The binder covered a largely hydrophobic surface on a DUF4365 domain-containing protein from Lactobacillales, made up of a helix near the end of the target sequence and the strands beside it. The starting design was an 89-residue minibinder with three helices. All structures and binding effects described here were computed, and none were measured.

Target sequence: MKTKLTKQLESTLYQYCLEQGAYVVEEVAMPADKGIVDTLSYQQLPDGQIEWRCYELKVTKADFHSKAKLSFIGHYNYFVLPQQLYLEVQSEIPDHIGVLIYRAFDQRALELAPQPLRTSGFLTVAKKAQRQDLQVEQTPLISHFITSLFVRSIKPSV

Starting binder sequence: QAFLSPEEEEEFDEEFVEIIDEALEEMEEIAENGENSDEELEEVEDEAEEELEELLSKYFPKAPRYQIGFVLKFIRLIIRGARNAIVRR

Predicted starting complex, target first:
């Protein structure tokens, strides 16, 4: 069962990816038995360069220290953490893995926004990821991205 | 529940890879022959998209049309990126 904070991070991250112009799907199984990525995004840059980004969401210290296999196979790989958790674990994050921190909008922002905000907060880059080579073949990754999209996007049957 | 069994997923992966690889090979041939015609490269993209639409319909027959269209647009973007890389060489 997902906590409210987990859902807030997921929704905020999804919007963050859309605002960058990326294609994004949640809960993507990786090819070659490389695990499941919480959020996977694809973007083609103006110079034609391709970016696959993997995001792993952690909301508690226990979750961060869990033995779960992390699928950091993308060109750029990020933890997405609440700000408070980042302060507790930042020294444990490998140099090449980036960090996005989640900050909730305060009550003032809600009162000044006459229309509903799209998300409960926003993300800022606390640490930039270092680019690496893709750790899986791209065409099978695209295939898994597509199949996961249909699983996530199809409405309840009949 | 998953829409595809593990066996169906493997079959989809193989068919998808075959369609993409054939399109890339055709684009390479067009570029190597000195025929730098956007029309010929576009025809390869159109053919690949048609084959992919059939593949998606085979494995996701209940998927809404807007979802199929979104995926085809995504795949077209990927194929166009590969085309641009091939022509740039």
């Amino acid at each position: 069962m997902k906590t409210k904070l987990t859902k807030q991070l997921e929704s905020t991250l999804y919007q963050y990816c859309l605002e960058q112009g990326a294609y994004v799907v949640e809960e993507v199984a990786m090819p070659a038995d490389k695990g499941i990525v919480d959020t996977l995004s694809y973007q083609q840059l103006p110079d034609g360069q391709i970016e696959w980004r993997c995001y792993e969401l952690k909301v508690t210290k226990a979750d961060f220290h869990s033995k779960a296999k992390l699928s950091f196979i993308g060109h750029y790989n990020y933890f997405v953490l609440p700000q408070q958790l980042y302060l507790e674990v930042q020294s444990e994050i490998p140099d090449h893995i980036g960090v996005l921190i989640y900050r909730a909008f305060d009550q003032r922002a809600l009162e000044l926004a006459p229309q509903p905000l799209r998300t409960s907060g926003f993300l800022t880059v606390a640490k930039k990821a270092q680019r690496q080579d893709l750790q899986v073949e791209q065409t099978p990754l695209i295939s898994h991205f597509i199949t996961s999209l249909f699983v996530r996007s199809i409405k309840p049957s009949v | 529940q998953a829409f595809l069994s593990p066996e169906e997923e493997e079959e989809f992966d193989e068919e998808f890879v075959e369609i993409i690889d054939e399109a890339l090979e055709e684009m390479e041939e067009i570029a190597e022959n000195g025929e730098n015609s956007d029309e010929e490269l576009e025809e390869v993209e159109d053919e690949a998209e048609e084959e992919l639409e059939e593949l998606l319909s085979k494995y996701f027959p209940k998927a809404p049309r807007y979802q199929i269209g979104f995926v085809l647009k995504f795949i077209r973007l990927i194929i166009r990126g590969a085309r641009n890389a091939i022509v740039r060489r």

## Variant 1: F74Y

The predicted effect of F74Y on binding was detrimental. In the starting design, Phe74 on binder helix 3 sat among the target's Tyr23, Tyr42, Phe145 and Ile146. The tyrosine variant could not be placed reliably on the target, so its contacts were unknown. A buried hydroxyl is costly without a hydrogen-bond partner, which may explain the loss. The starting design remained the best so far.

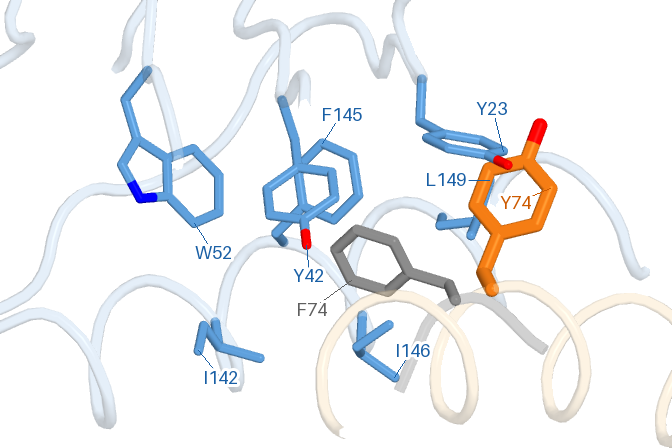
F74Y is shown with the old side chain in gray, the new one in orange, and target residues including Tyr23, Tyr42, Phe145 and Ile146 in blue. In every panel, a dashed line is a polar contact in that particular model; the discussion ignores those that don't recur across predictions.

## Variant 2: I75R

The I75R change hurt predicted binding badly. Ile75, on binder helix 3, had rested against the target's Ile146, and with arginine there was no dependable model of the complex. A long, charged side chain probably could not be accommodated at this nonpolar contact. Isoleucine stayed.

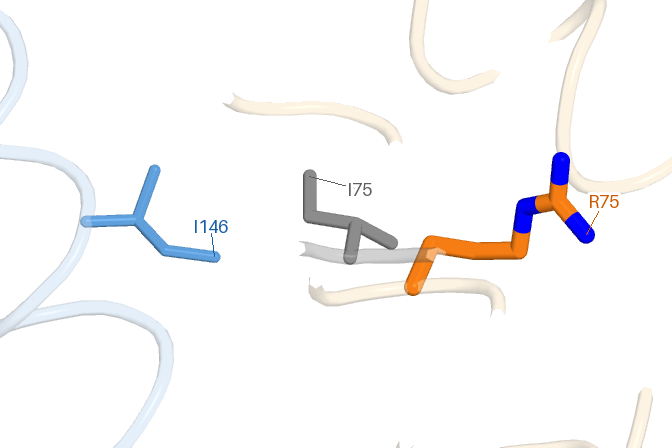
I75R is shown beside the target's Ile146.

## Variant 3: I78T

I78T could be thought of as a neutral substitution for predicted binding. Ile78 on binder helix 3 had touched the target's Tyr42 and Ile142. Threonine kept both, reached target Ile50 and hydrogen-bonded to Tyr42. Elsewhere, binder Arg88 gained a hydrogen bond to the backbone of target Asp47, while binder Phe12 and Phe60 lost touch with target Ser143 and Thr147, respectively. Gains and losses may have cancelled, and the substitution was not kept.

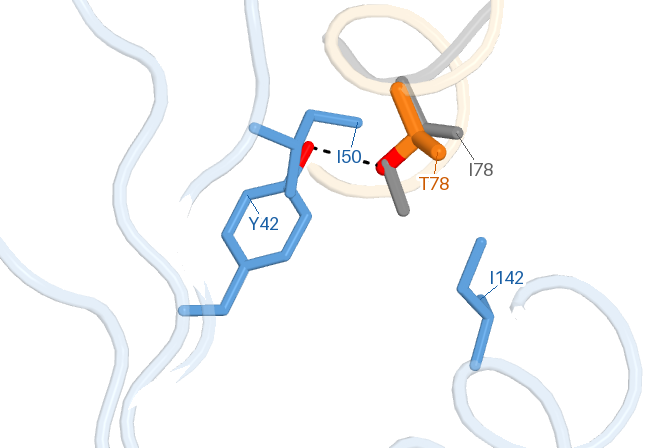
I78T is shown with the target's Tyr42, Ile50 and Ile142.

## Variant 4: D13L

Our model suggested that D13L did not appreciably affect recognition of the target. Asp13 on binder helix 1 had hydrogen-bonded to the target's Ser143 and His144. Leucine instead lay against target Pro140 and Ser143, and binder Phe12 picked up target Ile146. The added nonpolar contact apparently made up for the lost hydrogen bonds. Aspartate was retained.

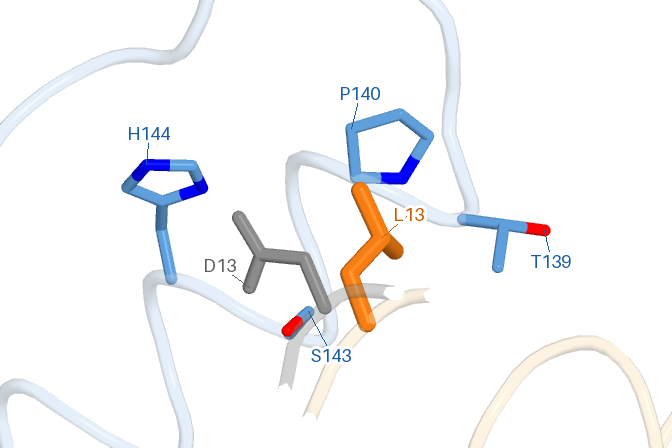
D13L is shown with the target's Thr139, Pro140, Ser143 and His144.

## Variant 5: F16Y and Y66W

The bottom line on F16Y with Y66W was that predicted binding was essentially unaffected. On binder helix 1, Tyr16 kept the phenylalanine's contacts with target Thr139, Ile142 and Ile146 but lost Ser143. On helix 3, Tyr66 had only grazed target Ser153, whereas Trp66 leaned on Ile154. Binder Phe12 also gained target Ile146, and binder Arg88 hydrogen-bonded to the backbone of target Asp47. The substitutions may each have been neutral or may have offset one another. Neither was carried forward.

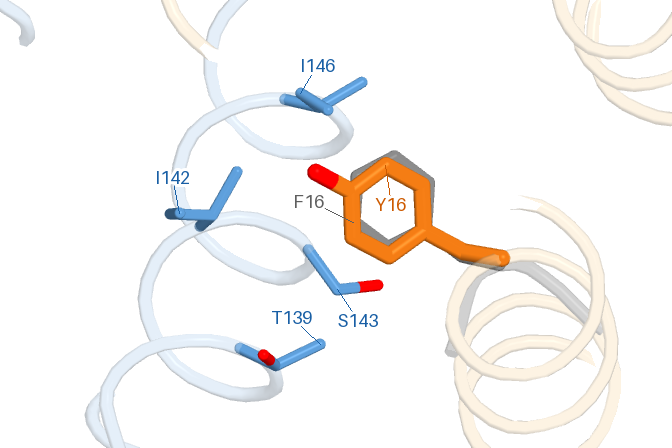
F16Y is shown with the target's Thr139, Ile142, Ser143 and Ile146.

## Variant 6: V71F

The modelled interaction made by the V71F variant lost a great deal of strength against the best design so far. Val71 on binder helix 3 had nestled among the target's Ile146, Leu149 and Phe150. Phenylalanine gave no trustworthy bound arrangement, plausibly because its ring was too large for the space between the helices. Valine stayed.

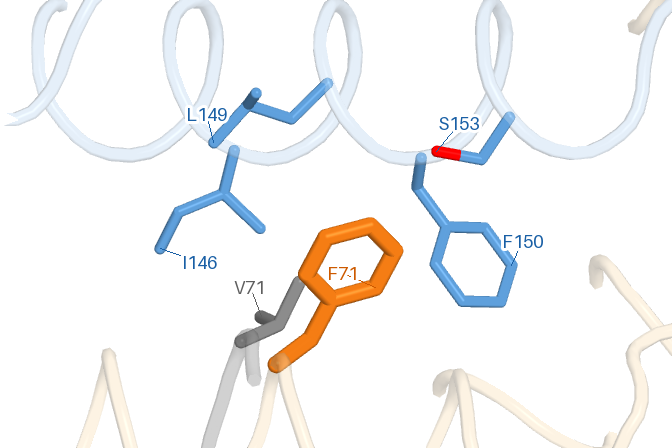
V71F is shown with the target's Ile146, Leu149, Phe150 and Ser153.

## Variant 7: Q67S

The computed effect of Q67S on binding was detrimental. Gln67, early in binder helix 3, had lain against the target's Phe150 and Ser153. Serine hydrogen-bonded to the Ser153 backbone but gave up that packing, and binder Phe12 and Phe60 lost target Ser143 and Thr147, respectively. The new bond seemed too little to repay the loss of a longer side chain, and the variant was dropped.

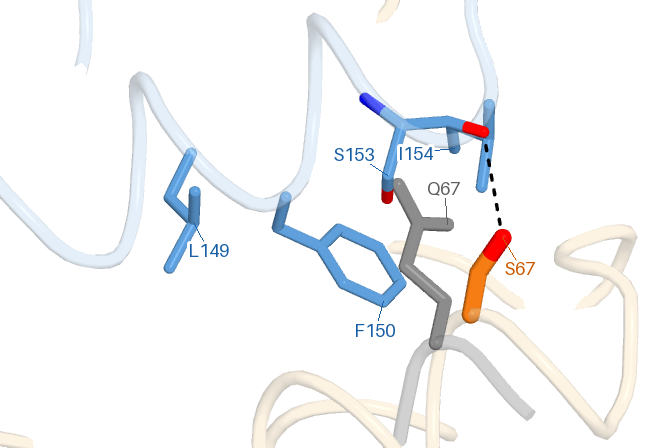
Q67S is shown with the target's Leu149, Phe150, Ser153 and Ile154.

## Variant 8: F3V and F12M

Together, the F3V and F12M changes hurt predicted binding. Phe3, in the binder's opening loop, had contacted target Val151, and Phe12 on helix 1 had covered target Ser143 and Thr147. The variant's position on the target was uncertain. Removing both rings probably reduced coverage of the target helix, but neither substitution could be blamed individually. Both phenylalanines were retained.

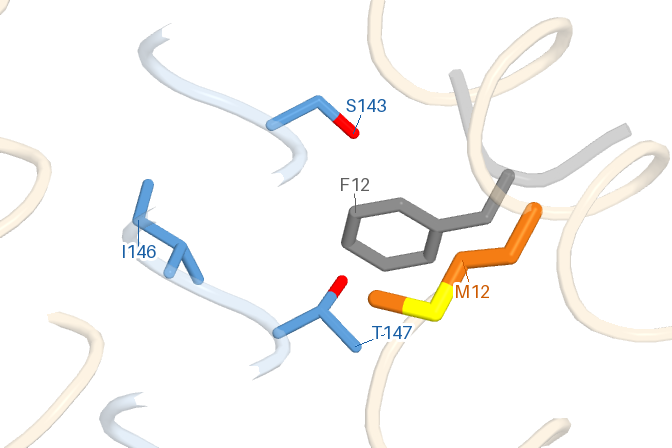
F12M is shown with the target's Ser143, Ile146 and Thr147.

## Variant 9: F16L

F16L amounted to a neutral substitution for modelled binding. Binder Phe16 had spanned the target's Thr139, Ile142, Ser143 and Ile146, while leucine reached only Ser143. Binder Phe12 gained contact with Ile146 and may have compensated. This suggested that position 16 did not strictly need a ring, although leucine was not adopted.

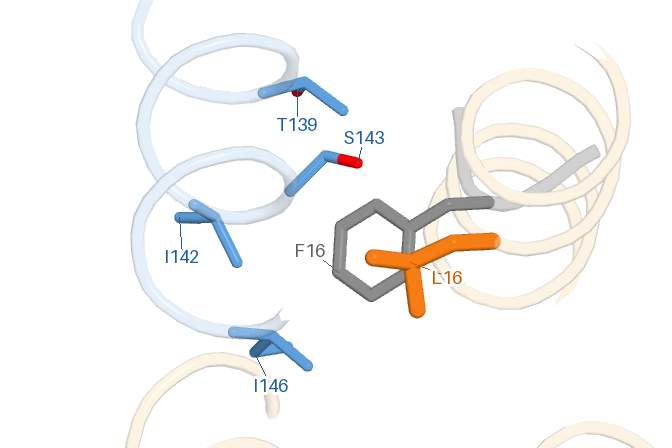
F16L is shown with the target's Thr139, Ile142, Ser143 and Ile146.

## Variant 10: F3R and F74Y

Our model suggested that F3R with F74Y hindered recognition of the target. Binder Phe3 had touched target Val151, and binder Phe74 had filled the site around target Tyr23, Tyr42, Phe145 and Ile146. No reliable complex emerged for the variant. F74Y alone had produced a similar setback, so the arginine's contribution was unclear. Neither was kept.

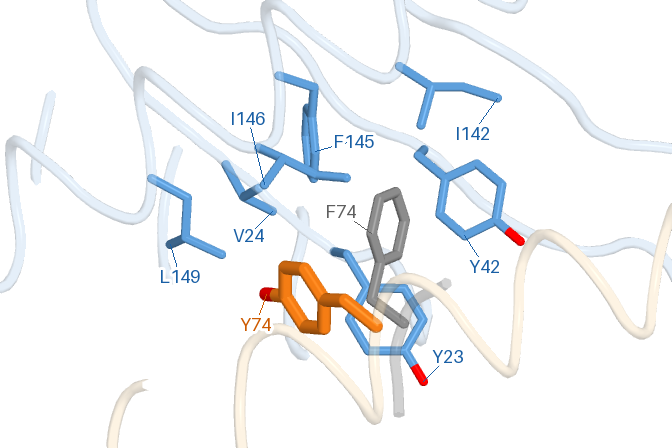
F74Y is shown among target residues including Tyr23, Val24, Tyr42 and Phe145.

## Variant 11: F74Y and R88S

The bottom line on F74Y with R88S was much poorer predicted binding. Binder Phe74 had been surrounded by target side chains, whereas Arg88, at the end of helix 3, had only brushed target Asp47. Neither replacement could be located with confidence. The loss exceeded that from F74Y alone, hinting that Arg88 mattered, though its faint contact did not explain why. The starting design still stood.

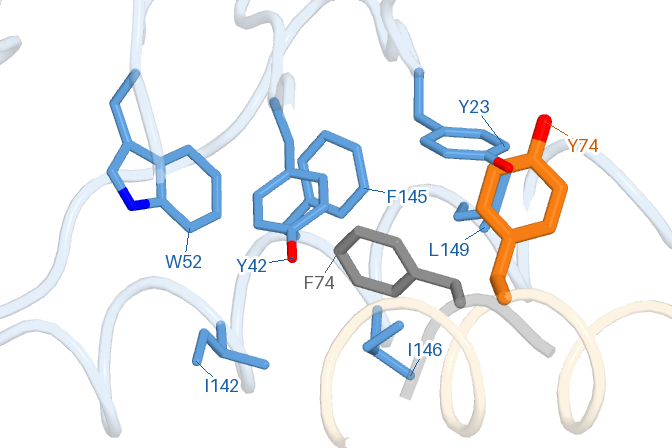
F74Y is shown among target residues including Tyr23, Tyr42, Trp52 and Phe145.

## Variant 12: F60W

The modelled interaction made by the F60W variant gained strength over the best design so far. In the loop between binder helices 2 and 3, tryptophan contacted the target's Thr147 and Phe150, just as phenylalanine had. Binder Phe12 meanwhile traded target Thr147 for Ile146. The larger ring may have covered this patch more fully and nudged Phe12 toward a more hydrophobic partner. F60W was carried forward.

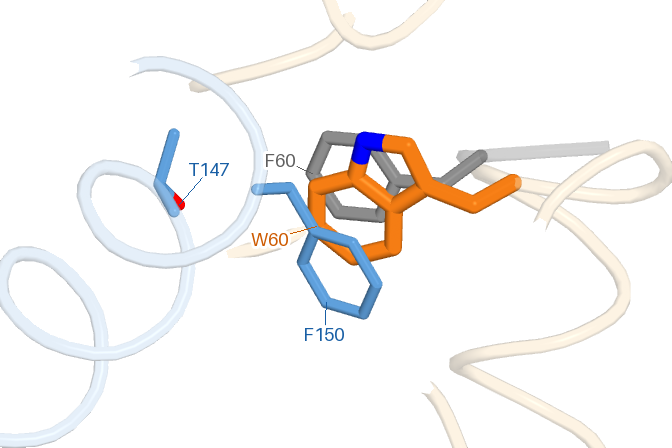
F60W is shown with the target's Thr147 and Phe150.

## Variant 13: Q67K

The predicted effect of Q67K on binding was favorable. In the best design so far, binder Gln67 lay against the target's Phe150 and Ile154. Lysine preserved that packing and added hydrogen bonds to the backbone of target Leu149, Phe150 and Arg152. Backbone carbonyls are exposed at the C-terminal end of a helix, so the positively charged amine probably capped the target helix. Q67K was kept alongside F60W.

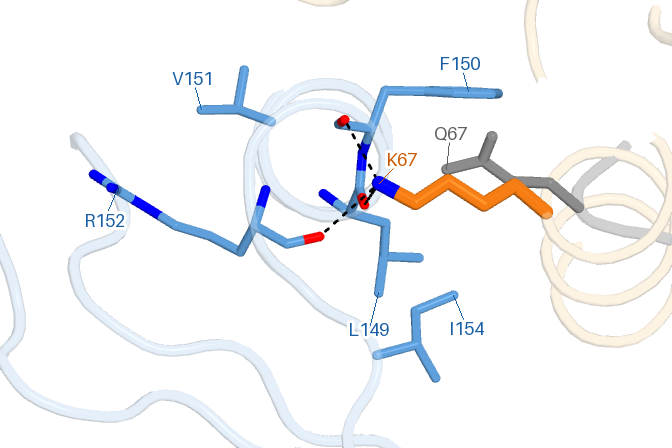
Q67K is shown with the target's Leu149, Phe150, Val151, Arg152 and Ile154.

## Variant 14: V17I and F70Y

The paired V17I and F70Y changes helped predicted binding. On binder helix 1, Ile17 kept valine's contact with target Thr139 and extended to Pro140. On helix 3, Tyr70 met target Tyr23, Leu149 and Ile154, as phenylalanine had. Isoleucine's extra reach offered one explanation, but neither substitution was tested alone, so the credit belonged to the pair. Both joined F60W and Q67K in the best design so far.

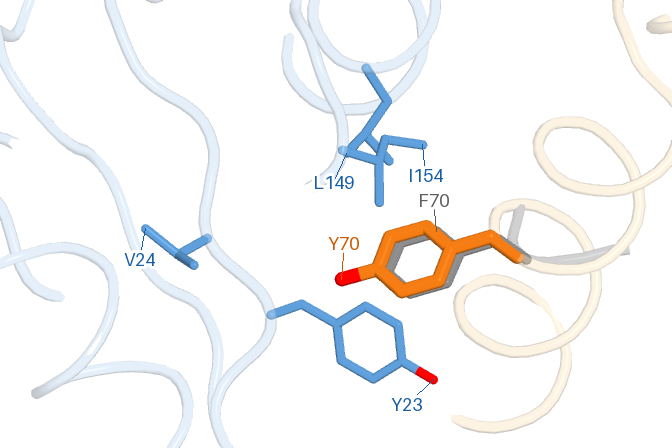
F70Y is shown with the target's Tyr23, Val24, Leu149 and Ile154.

## Variant 15: F74Y

In this background, F74Y was a large downgrade to predicted binding. Binder Phe74 had contacted the target's Tyr23, Tyr42, Ile142, Phe145 and Ile146. Tyrosine held only Tyr23 and Phe145 of these, while gaining Leu149. Binder Arg88 came to lie against target Asp47, but binder Phe12 lost target Ser143 and Ile146, and binder Phe16 lost target Thr139. The hydroxyl appeared to displace the ring and disturb helix 1 as well. Phenylalanine stayed.

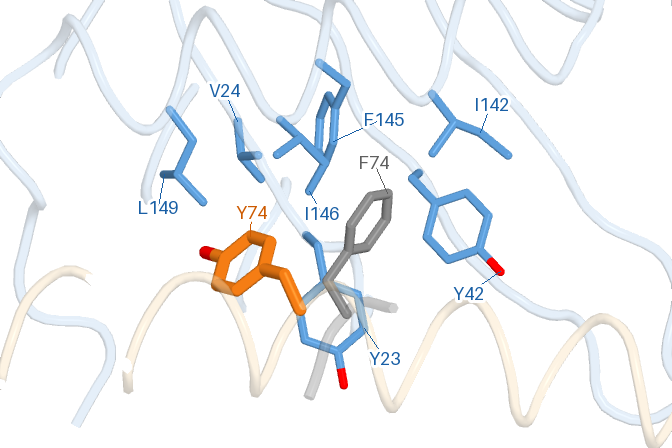
F74Y is shown among target residues including Tyr23, Tyr42, Ile142, Phe145, Ile146 and Leu149.

## Variant 16: D21E and F74Y

Our model suggested that D21E with F74Y severely hindered recognition of the target. On binder helix 1, Glu21 settled against target Thr139, which aspartate had scarcely reached. Binder Tyr74 was left touching only target Tyr23 and Leu149. Binder Ile78 gained target Phe145, but binder Phe12 and Phe16 lost the same contacts as in variant 15. That resemblance pointed to F74Y as the main cause, and neither substitution was kept.

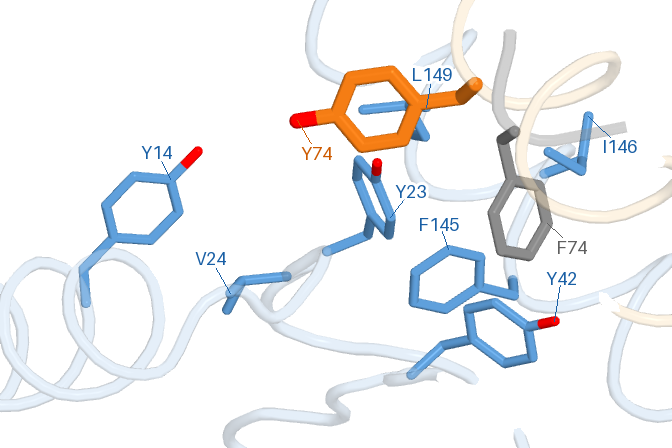
F74Y is shown among target residues including Tyr14, Tyr23, Tyr42, Phe145 and Leu149.

## Variant 17: D13N and R88W

The bottom line on D13N with R88W was poorer computed binding. Binder Asn13 kept the aspartate's hydrogen bond to target Ser143 but lost the one to His144. Binder Arg88 had by then been hydrogen-bonded to the backbone of target Asp47, whereas tryptophan found no lasting contact. Either missing polar interaction could have been responsible, and the pair was discarded.

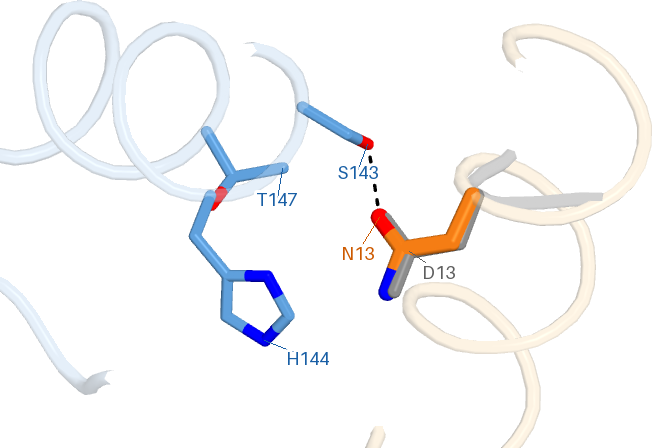
D13N is shown with the target's Ser143, His144 and Thr147.

## Variant 18: D13Y and Y70M

The modelled interaction made by the variant with D13Y and Y70M lost much strength against the best design so far. Binder Tyr13 rested on target Ser143, His144 and Thr147 without the aspartate's hydrogen bonds. Binder Met70 did not consistently reach the target, where tyrosine had met Tyr23, Leu149 and Ile154. Because D13L had shed the same hydrogen bonds harmlessly, the lost ring at position 70 was a plausible cause, although tyrosine's bulk at position 13 could also have mattered. Neither was adopted.

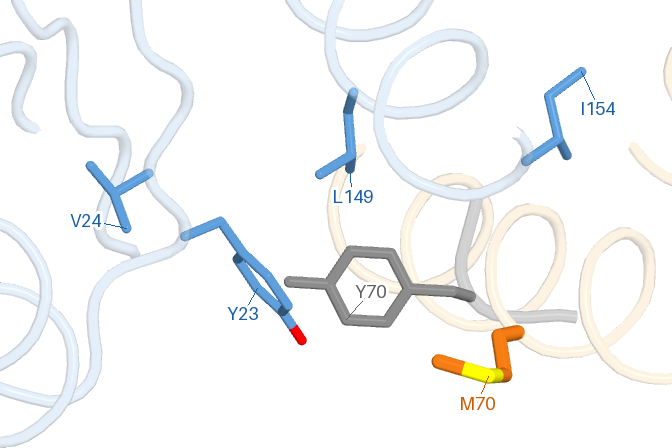
Y70M is shown with the target's Tyr23, Val24, Leu149 and Ile154.

## The final design

Variant 14 was the best overall. It carried V17I, F60W, Q67K and F70Y, and it was predicted to bind far better than the starting design, with a confidently modelled interface.

Final binder sequence: QAFLSPEEEEEFDEEFIEIIDEALEEMEEIAENGENSDEELEEVEDEAEEELEELLSKYWPKAPRYKIGYVLKFIRLIIRGARNAIVRR

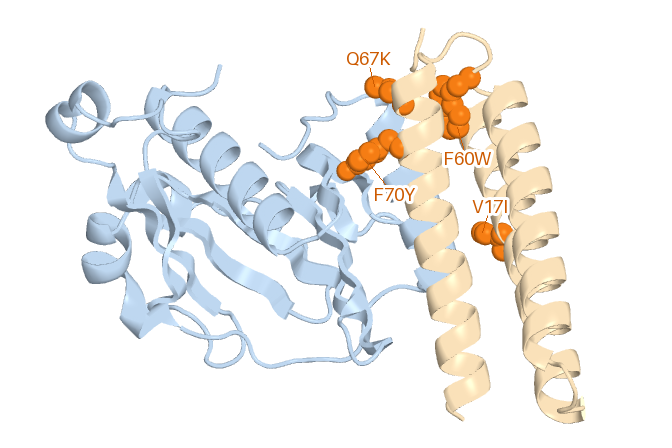
The whole final complex is shown with the target in pale blue, the binder in pale orange and the side chains that differ from the start as orange spheres.

## What the target wanted from a binder

The predictions favored a closely fitted hydrophobic face on binder helix 3. Phe74 filled the site lined by target Tyr23, Tyr42, Ile142, Phe145 and Ile146, while the small Val71 and nonpolar Ile75 lay against the target helix. An aromatic ring at binder position 70 appeared useful for bridging target Tyr23, Leu149 and Ile154.

Around this core, the predictions favored tryptophan at binder position 60, over target Thr147 and Phe150, and lysine at position 67, long enough both to pack and to bond to the backbone where the target helix ended. Binder Ile17 and Tyr70 were favored as a pair. Binder Phe3, Phe12 and Arg88 seemed worth preserving, though that evidence came only from double substitutions. There was more freedom at binder positions 13 and 16, which each accepted leucine, and at 78, which accepted threonine.

The predictions argued against added bulk at binder position 71, a charged side chain at 75 and a short one at 67. They argued most consistently against tyrosine at 74, since every variant carrying that extra hydroxyl was expected to bind less well.